# Antibody Fv design against 7-cyano-7-deazaguanine synthase

The starting design was an antibody Fv modelled against one face of 7-cyano-7-deazaguanine synthase from Gammaproteobacteria. Every structure and every shift in binding described here came from computation, and none was checked by experiment.

Target sequence: MLTSALLLSGGMDSSSIAFVERPRYAININYGQKSALAEKKAALAVCKLIGIELIELDIDCSVLGSGDLNGTEVLSIGAKSDWWPFRNQLIITLAAAKTVELGCNELLIGTVASDGHHKDGTAEFIRLMNDLISYQEGGLSILAPAIDSDIVSYIKRNEIPLELLALTHSCHKADLPCCQCRGCYKHQNTMEDLGHYVNG

Starting heavy and light chains: VH: EVQLVQSGAEVKKPGESLKISCKGSGYDFTDYNIGWVRQMPGKGLEWMGIIDPEDSSTRYSPSFQGQVTISADKSISTAYLQWSSLKASDTAMYYCARAIKKYGAMNFWGQGTLVTVSS VL: DIVMTQSPDSLAVSLGERATINCKSSQSLEDDYNGPPPLAWYQQKPGQPPKLLIYWGKFRRSGVPDRFSGSGSGTDFTLTISSLQAEDVAVYYCQQGNGSTITFGQGTKVEIK

A model of the two together, with the target as the first chain:
């Protein structure tokens, strides 16, 4: 019996994968990111539309950081950054622990082909995470079902409804679309590539 | 432009073999399944079976299991429906349709192939 | 096998009026989740192949007029044409696809009264 959970950020990619894969659970993690409220709202709306049980985790990452060293610049590592080293590794590990607790044997990750700008968006990263996690007790595997897919092609071939895409949140900097960050540009560009109206 | 072009109408006698084709174009053929649907004269739609052209895995309706063979050649983007020995009751319109792999909705249909089997 | 039963077998509706087509499955189409059912609706006009209108019970395909809507859950499903137009004269089929089998309803013929 194969039972899966999906790490759901409320963005276009993970929401599209949720529609196609229909996991038993979706897991949304608030670790202090700037867009946490908007991500949670998007994840709730997506799960309501497609009938998936949403599991919400709140994790305090404020303990992560570095101290001041003799007037040198302090390296700040924490939940206030939209991206930082090991972020995806931490989030996947936390989601994996919850997934085992829920009695699932698969955790799905919303990584797509275009995510390879950082190493944690690559197929090799997913393979390494799966090797580590599946080696351990719990019988859990990590999969990225769309890793080889361009998101536009994925949306088209699975006919992801516009109604779903409209609920997703892609802004990295705010709880509303700022229209000036990489996430907002990606959302706009994807909608244009799909041939959909882009007023707003 | 997405197209599913089926081979032309066939007039056959009972006992003869037949293989009809469905050629897809305008999309990546292995991104979708291909389903076959029978419609007897004046009747409704009957699902016959489905094939995933990526790995050639097939599933048949119980009513058609062992009665027909569904196959695909992904190198030429073509699916096939095949009878080894036709019966007069096989007289019908046969459609191919491309189906979304995860939930089987048939989002594009061929024009149909009319098969007439009579003595 | 899941049997799909449509009602009525035929329906005559005046132009501009609502047409309602029912589809009932022999067992629940909800699997392990309470999500949209794996149910599709097709329109077939004389001499033409079927055309997909609605998928996952309620999502209208791009290019399908908004007078078409799908609803229902469990075993009972409905296609509604809110204001019948002349070009809507056709036979309508529901289809279930739960991942292992696919079956169609017997069809409902819609005509102008």
């Amino acid at each position: 019996m194969l039972t899966s959970a999906l790490l759901l950020s409320g963005g276009m990619d993970s929401s599209s994968i949720a529609f196609v894969e229909r996991p038993r659970y979706a897991i949304n993690i608030n670790y202090g990111q700037k867009s946490a409220l908007a991500e949670k709202k998007a994840a709730l709306a997506v799960c309501k539309l497609i009938g998936i049980e949403l599991i919400e985790l709140d994790i305090d990452c404020s303990v992560l950081g570095s101290g001041d060293l003799n007037g040198t610049e302090v390296l700040s590592i924490g939940a206030k950054s939209d991206w930082w080293p090991f972020r995806n590794q931490l989030i996947i590990t936390l989601a994996a622990a919850k997934t085992v607790e829920l009695g699932c044997n698969e955790l799905l990750i919303g990584t797509v082909a275009s995510d390879g700008h950082h190493k944690d968006g690559t197929a090799e990263f997913i393979r390494l995470m799966n090797d580590l996690i599946s080696y351990q007790e719990g019988g859990l595997s990590i999969l990225a079902p769309a890793i080889d897919s361009d998101i536009v092609s994925y949306i088209k071939r699975n006919e992801i409804p516009l109604e779903l895409l409209a609920l997703t949140h892609s802004c990295h900097k705010a709880d509303l679309p700022c229209c000036q960050c990489r996430g907002c540009y990606k959302h706009q560009n994807t909608m244009e590539d799909l041939g959909h109206y882009v007023n707003g | 432009e997405v197209q599913l072009v089926q081979s032309g109408a066939e007039v056959k006698k009972p006992g003869e073999s037949l293989k009809i084709s469905c050629k897809g174009s305008g999309y990546d053929f292995t991104d979708y399944n291909i389903g076959w649907v029978r419609q007897m004269p004046g009747k409704g739609l009957e699902w016959m079976g489905i094939i995933d052209p990526e790995d050639s895995s097939t599933r048949y309706s119980p009513s058609f299991q062992g009665q027909v063979t569904i196959s695909a050649d992904k190198s030429i983007s073509t699916a096939y429906l095949q009878w080894s020995s036709l019966k007069a009751s096989d007289t019908a319109m046969y459609y191919c349709a491309r189906a979304i792999k995860k939930y089987g909705a048939m989002n594009f249909w061929g024009q149909g192939t009319l098969v007439t089997v009579s003595s | 096998d899941i049997v799909m039963t449509q009602s009525p077998d035929s329906l005559a509706v005046s132009l501009g009026e609502r047409a309602t087509i029912n589809c009932k499955s022999s067992q629940s189409l909800e699997d392990d989740y309470n999500g949209p059912p794996p149910l599709a609706w097709y329109q077939q006009k004389p001499g033409q192949p079927p055309k997909l209108l609605i998928y996952w019970g309620k999502f209208r395909r791009s290019g399908v007029p908004d007078r078409f809507s799908g609803s229902g859950s469990g075993t009972d499903f409905t296609l509604t044409i809110s204001s019948l137009q002349a070009e809507d004269v056709a036979v309508y089929y529901c289809q279930q696809g739960n991942g292992s089998t696919i079956t169609f309803g017997q069809g409902t013929k819609v005509e102008i009264k």

Numbering runs sequentially along each chain and follows no antibody scheme. Binder residues are labelled heavy or light, and all others belong to the target.

Heavy D31 and Y32, in CDR-H1, rested against target R157. In CDR-H3, heavy I100 lay against N158 and E159, heavy N107 hydrogen-bonded to E159, and heavy K102 touched V20 and formed a salt bridge with E21. In CDR-L1, light Y33 and P36 hydrogen-bonded to target R22. In CDR-L2, light W56 covered F19 and R22, light F59 sat among F19, L49, P161 and E163, and light R61 paired with E159, whose backbone also bonded to light Y55 of the framework. Each round modified the best design so far, called the reference, which began as this one.

Round 1. Changing D to Y at light position 31, in CDR-L1, left predicted affinity about the same. The aspartate had made no lasting contact, whereas the tyrosine leaned against target R22. An aromatic ring can lie favorably along an arginine, but here it brought no clear benefit, and the reference stayed.

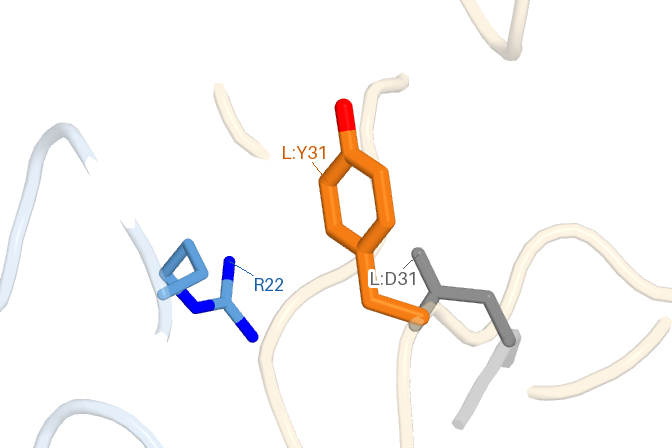
Light D to Y at position 31 is shown near target R22, with the old side chain gray, the new one orange and target residues blue. Throughout, dashed lines are the polar contacts of just the one model drawn; only those that persist from model to model count as bonds in the text.

Round 2. With Y to R at heavy position 32, predicted binding was far weaker. The arginine still touched target R157 and added a hydrogen bond to N158, but it brought two positive charges close together. Heavy D31 and I100 lost their hold on the R157 to E159 stretch. Repulsion probably contributed, and a new salt bridge from heavy K101 to E21 did not compensate.

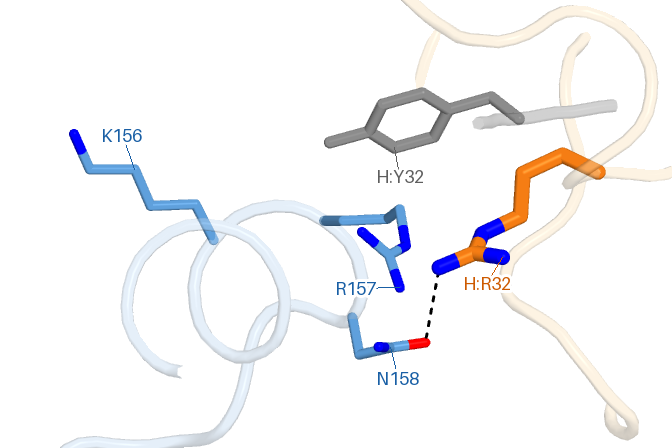
Heavy Y to R at position 32 is shown with target K156, R157 and N158.

Round 3. A design combining I to V at heavy position 100, G to R at light position 35 and F to W at light position 59 was predicted to bind worse. The shorter valine only grazed target R157 and N158 and no longer reached E159. The arginine bonded to the backbone of R22, which the glycine had scarcely met. The tryptophan kept F19, L49 and P161 but lost E163. The decline could not be assigned to any one change.

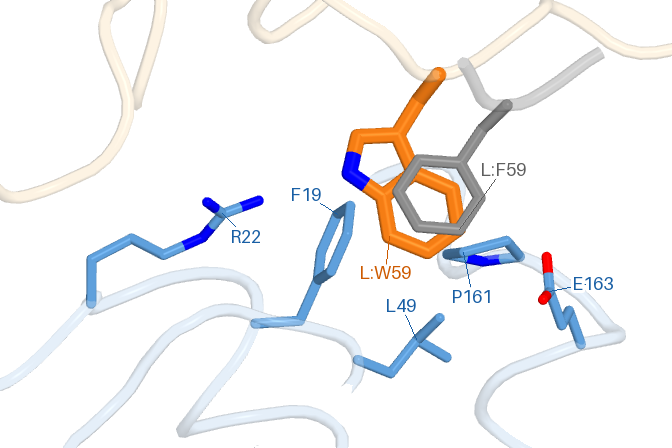
Light F to W at position 59 is shown with target F19, R22, L49, P161 and E163.

Round 4. On its own, F to Q at light position 59 was predicted to be very harmful. The complex could no longer be modelled reliably, so there were no new contacts to read. The phenylalanine had covered the largely nonpolar patch around target F19, L49 and P161, which a flexible polar amide would probably fit poorly.

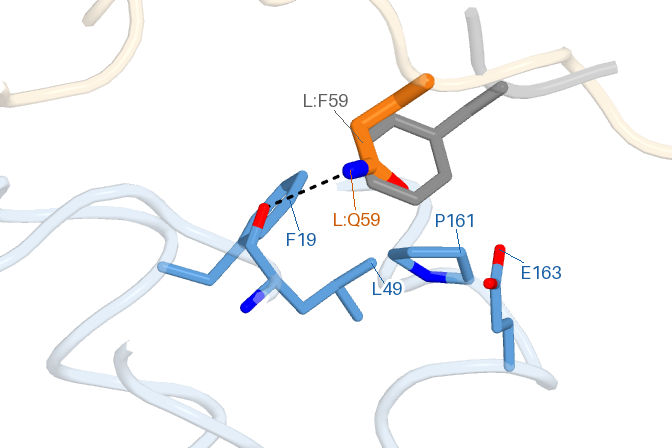
Light F to Q at position 59 is shown with target F19, L49, P161 and E163.

Round 5. After Y to N at light position 33, the design was predicted to bind more tightly. The tyrosine had lain against target R22 and R24 and bonded to the R22 backbone. The asparagine instead hydrogen-bonded to the backbone of P23 and R24 and to the R24 side chain. A short amide can both donate and accept hydrogen bonds, which likely suited this loop. This design became the reference.

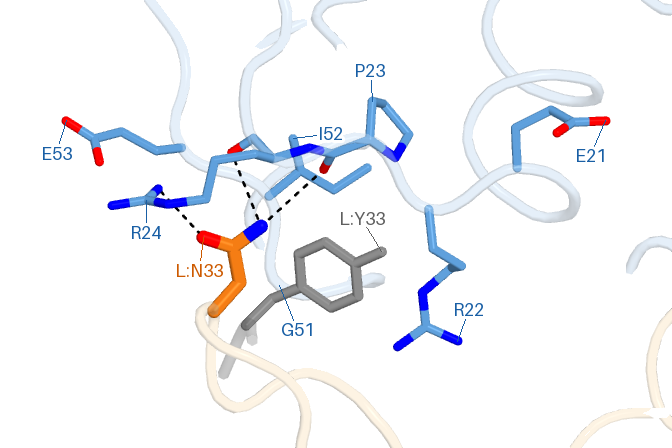
Light Y to N at position 33 is shown with target E21 to R24 and G51 to E53.

Round 6. Predicted affinity was lower with D to G at heavy position 31. The aspartate had rested against target R157, and glycine left only a glancing contact. Light N33 also lost its bond to the R24 side chain. Removing a negative side chain from beside an arginine plausibly cost both contact surface and electrostatic attraction.

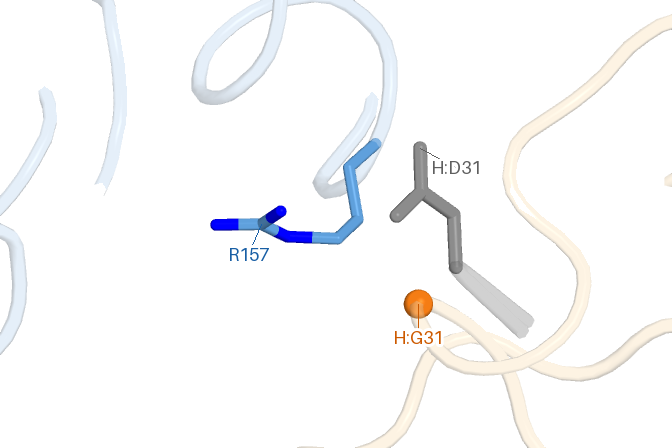
Heavy D to G at position 31 is shown with target R157.

Round 7. Y to P at heavy position 32 gave weaker predicted binding. Proline kept none of the tyrosine's steady contact with target R157, although heavy D31 now formed a salt bridge there. Heavy K102 came away from V20, and light K58 lost a bond to the L49 backbone. Since proline is uncharged, the result suggested that the tyrosine ring itself was useful, though proline may also have strained the loop.

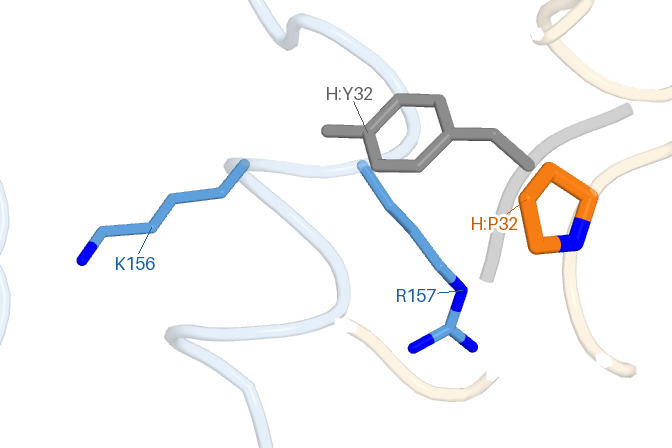
Heavy Y to P at position 32 is shown with target K156 and R157.

Round 8. The design carrying Y to K at heavy position 32 was predicted to bind much more weakly. The lysine hydrogen-bonded to target N158 but did not replace the ring against R157, and heavy K102 lost both V20 and its salt bridge with E21. As with arginine, a positive side chain seemed badly placed beside R157.

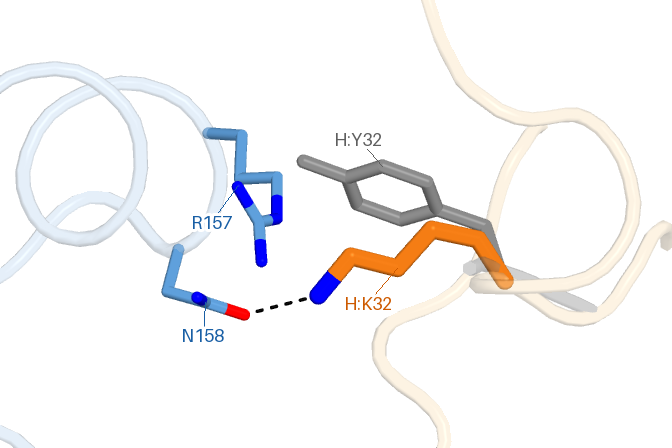
Heavy Y to K at position 32 is shown with target R157 and N158, the old binder laid onto the new pose.

Round 9. Predicted affinity was far lower after I replaced F at light position 59. As with glutamine, no trustworthy arrangement of the complex emerged. Isoleucine is nonpolar, so hydrophobicity alone appeared insufficient. The patch around target F19, L49 and P161 probably needed the reach and flat face of the phenyl ring.

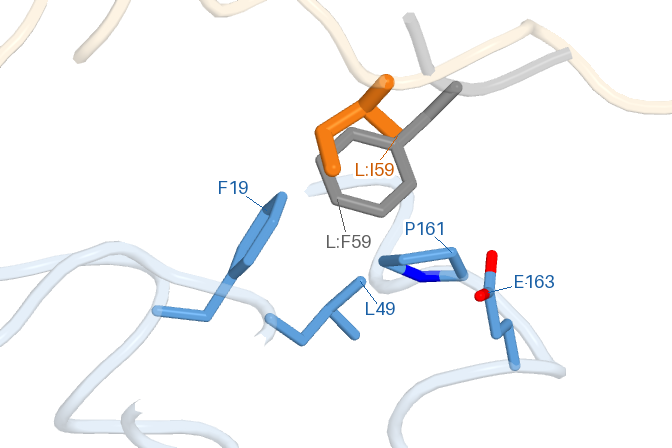
Light F to I at position 59 is shown with target F19, L49, P161 and E163.

Round 10. Together, I to V at heavy position 100, Y to Q at heavy position 103 and P to I at light position 36 were predicted to be harmless, with no clear gain. The valine kept target N158 and E159. The glutamine bonded to the N158 backbone, where the tyrosine had made no stable contact. The isoleucine retained the proline's contacts and added nonpolar contact with R22. However, light N33 lost its hydrogen bonds to P23 and R24, so gains and losses may have cancelled. The reference stayed.

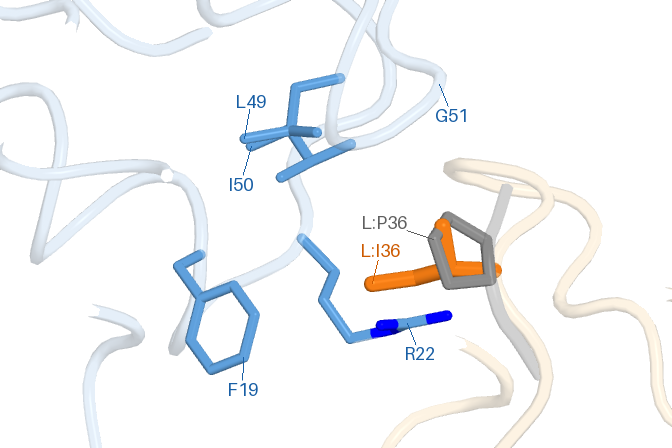
Light P to I at position 36 is shown with target F19, R22, L49, I50 and G51.

Round 11. D to R at light position 32 made little difference to predicted binding. The aspartate had only brushed target R24, while the arginine bonded to the R22 backbone. Light N33 meanwhile gave up its bonds to the P23 and R24 backbone. This looked like an even trade, and the change was not kept.

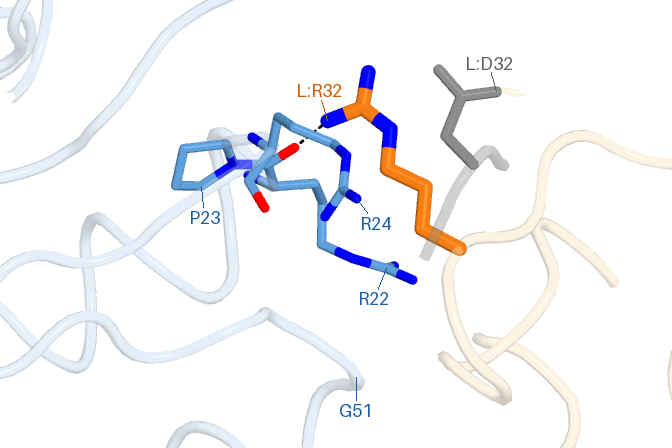
Light D to R at position 32 is shown with target R22, P23, R24 and G51.

Round 12. Predicted binding was stronger when Y to Q at heavy position 103, D to R at light position 32 and G to Q at light position 35 were made together. Light R32 now reached the target's N-terminus, lying against M1 and L2 and bonding to the L2 backbone. Light Q35 met R22 and bonded to the P23 backbone, where glycine had offered almost nothing. Light N33 traded its earlier hydrogen bonds for ones to S4 and the R22 backbone, while heavy Q103 made no persistent contact. The rearranged CDR-L1 was a plausible source of the gain, but the glutamines were never tested singly and the arginine alone had been neutral. All three changes entered the new reference.

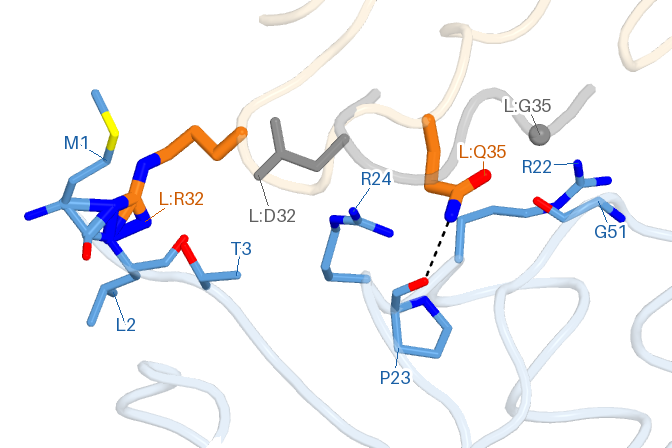
Light G to Q at position 35 and D to R at position 32 are shown with target M1 to T3, R22 to R24 and G51, the old binder laid onto the new pose.

Round 13. Tried on this reference, D to Y at light position 31 was predicted to be harmful. The tyrosine again met target R22, where the aspartate had made no steady contact. This time light R32 lost L2 and light N33 lost its bond to the S4 backbone. A change tolerated in round 1 apparently conflicted with the loop's new arrangement.

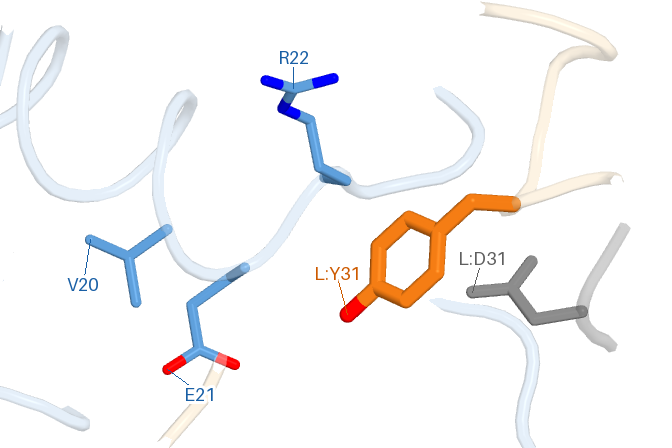
Light D to Y at position 31 is shown with target V20, E21 and R22, the old binder laid onto the new pose.

Round 14. N to S at light position 34 lowered predicted affinity. Neither residue did much directly, with the asparagine skimming target R24 and the serine skimming G51. Yet the same links to L2 and the S4 backbone disappeared as in round 13. The asparagine may have helped to shape the loop and position its neighbors.

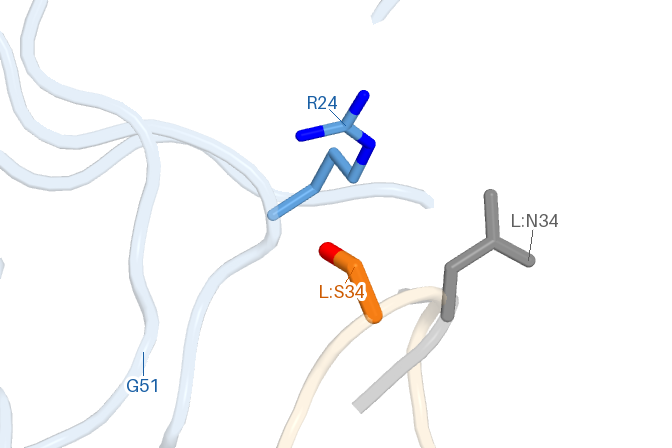
Light N to S at position 34 is shown with target R24 and G51.

Round 15. With K to D at light position 58, F to L at light position 59 and R to I at light position 61, the design was predicted to bind far worse. Its placement on the target was too uncertain to interpret. The original residues had supplied a bond to the target L49 backbone, the ring over the nonpolar patch and a salt bridge with E159. Losing the phenylalanine had been very damaging before, but the three effects could not be separated here.

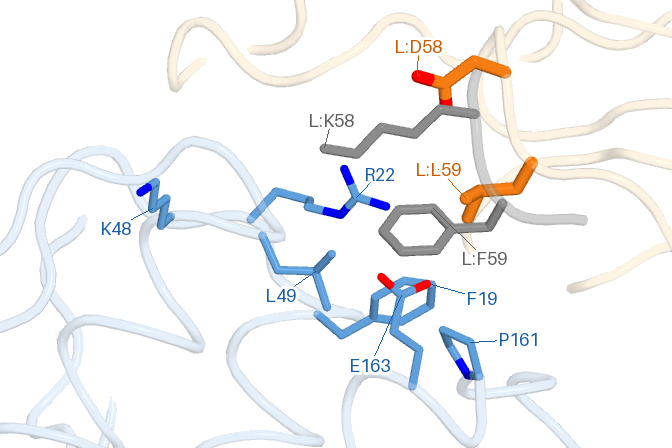
Light F to L at position 59 and K to D at position 58 are shown with target F19, R22, K48, L49, P161 and E163.

Round 16. Three heavy changes, Y to L at position 32, I to V at position 100 and K to T at position 102, gave much weaker predicted binding. The leucine still touched target R157, and the valine kept N158 but lost E159. The threonine kept V20 but, being uncharged, could not form the salt bridge with E21. Light N33 also lost its bond to the S4 backbone. Any of these may have contributed.

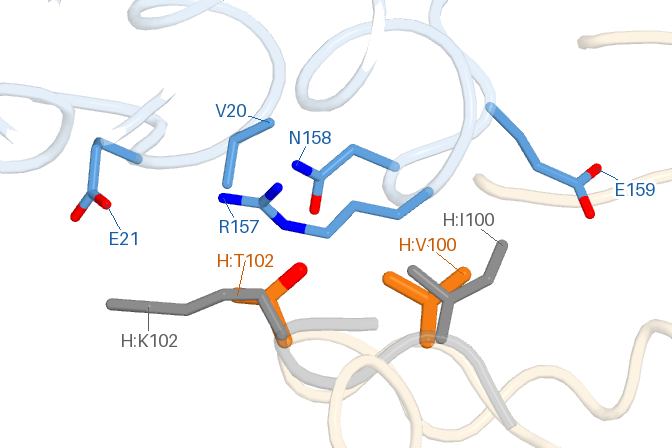
Heavy I to V at position 100 and K to T at position 102 are shown with target V20, E21, R157, N158 and E159.

The best design overall was that of round 12, which had a confidently modelled interface and higher predicted affinity than the start. It carried Y to N at light position 33, D to R at light position 32, G to Q at light position 35 and Y to Q at heavy position 103.

Final heavy and light chains: VH: EVQLVQSGAEVKKPGESLKISCKGSGYDFTDYNIGWVRQMPGKGLEWMGIIDPEDSSTRYSPSFQGQVTISADKSISTAYLQWSSLKASDTAMYYCARAIKKQGAMNFWGQGTLVTVSS VL: DIVMTQSPDSLAVSLGERATINCKSSQSLEDRNNQPPPLAWYQQKPGQPPKLLIYWGKFRRSGVPDRFSGSGSGTDFTLTISSLQAEDVAVYYCQQGNGSTITFGQGTKVEIK

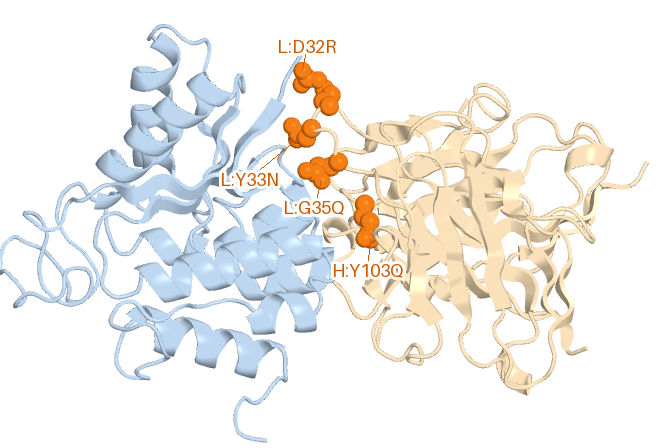
The whole final complex is shown with the target pale blue, the binder pale orange and the side chains that differ from the start as orange spheres.

For this target, the predictions favored phenylalanine at light 59 over the F19, L49 and P161 patch, and tyrosine at heavy 32 with aspartate at heavy 31 against R157. The best design also kept light W56 against F19 and R22, and opposite charges facing the target's acids, with heavy K102 at E21 and light R61 at E159. None of those three was tested alone. In CDR-L1, the predictions favored asparagine at light 33 and, as a set with heavy Q103, the long polar side chains of light R32 and Q35, which bonded to target backbone at L2 and P23. They argued against a positive charge or proline at heavy 32, glycine at heavy 31, a polar or branched aliphatic replacement at light 59, and changes at light 31 or 34 that disturbed the loop's hold on the target's N-terminus.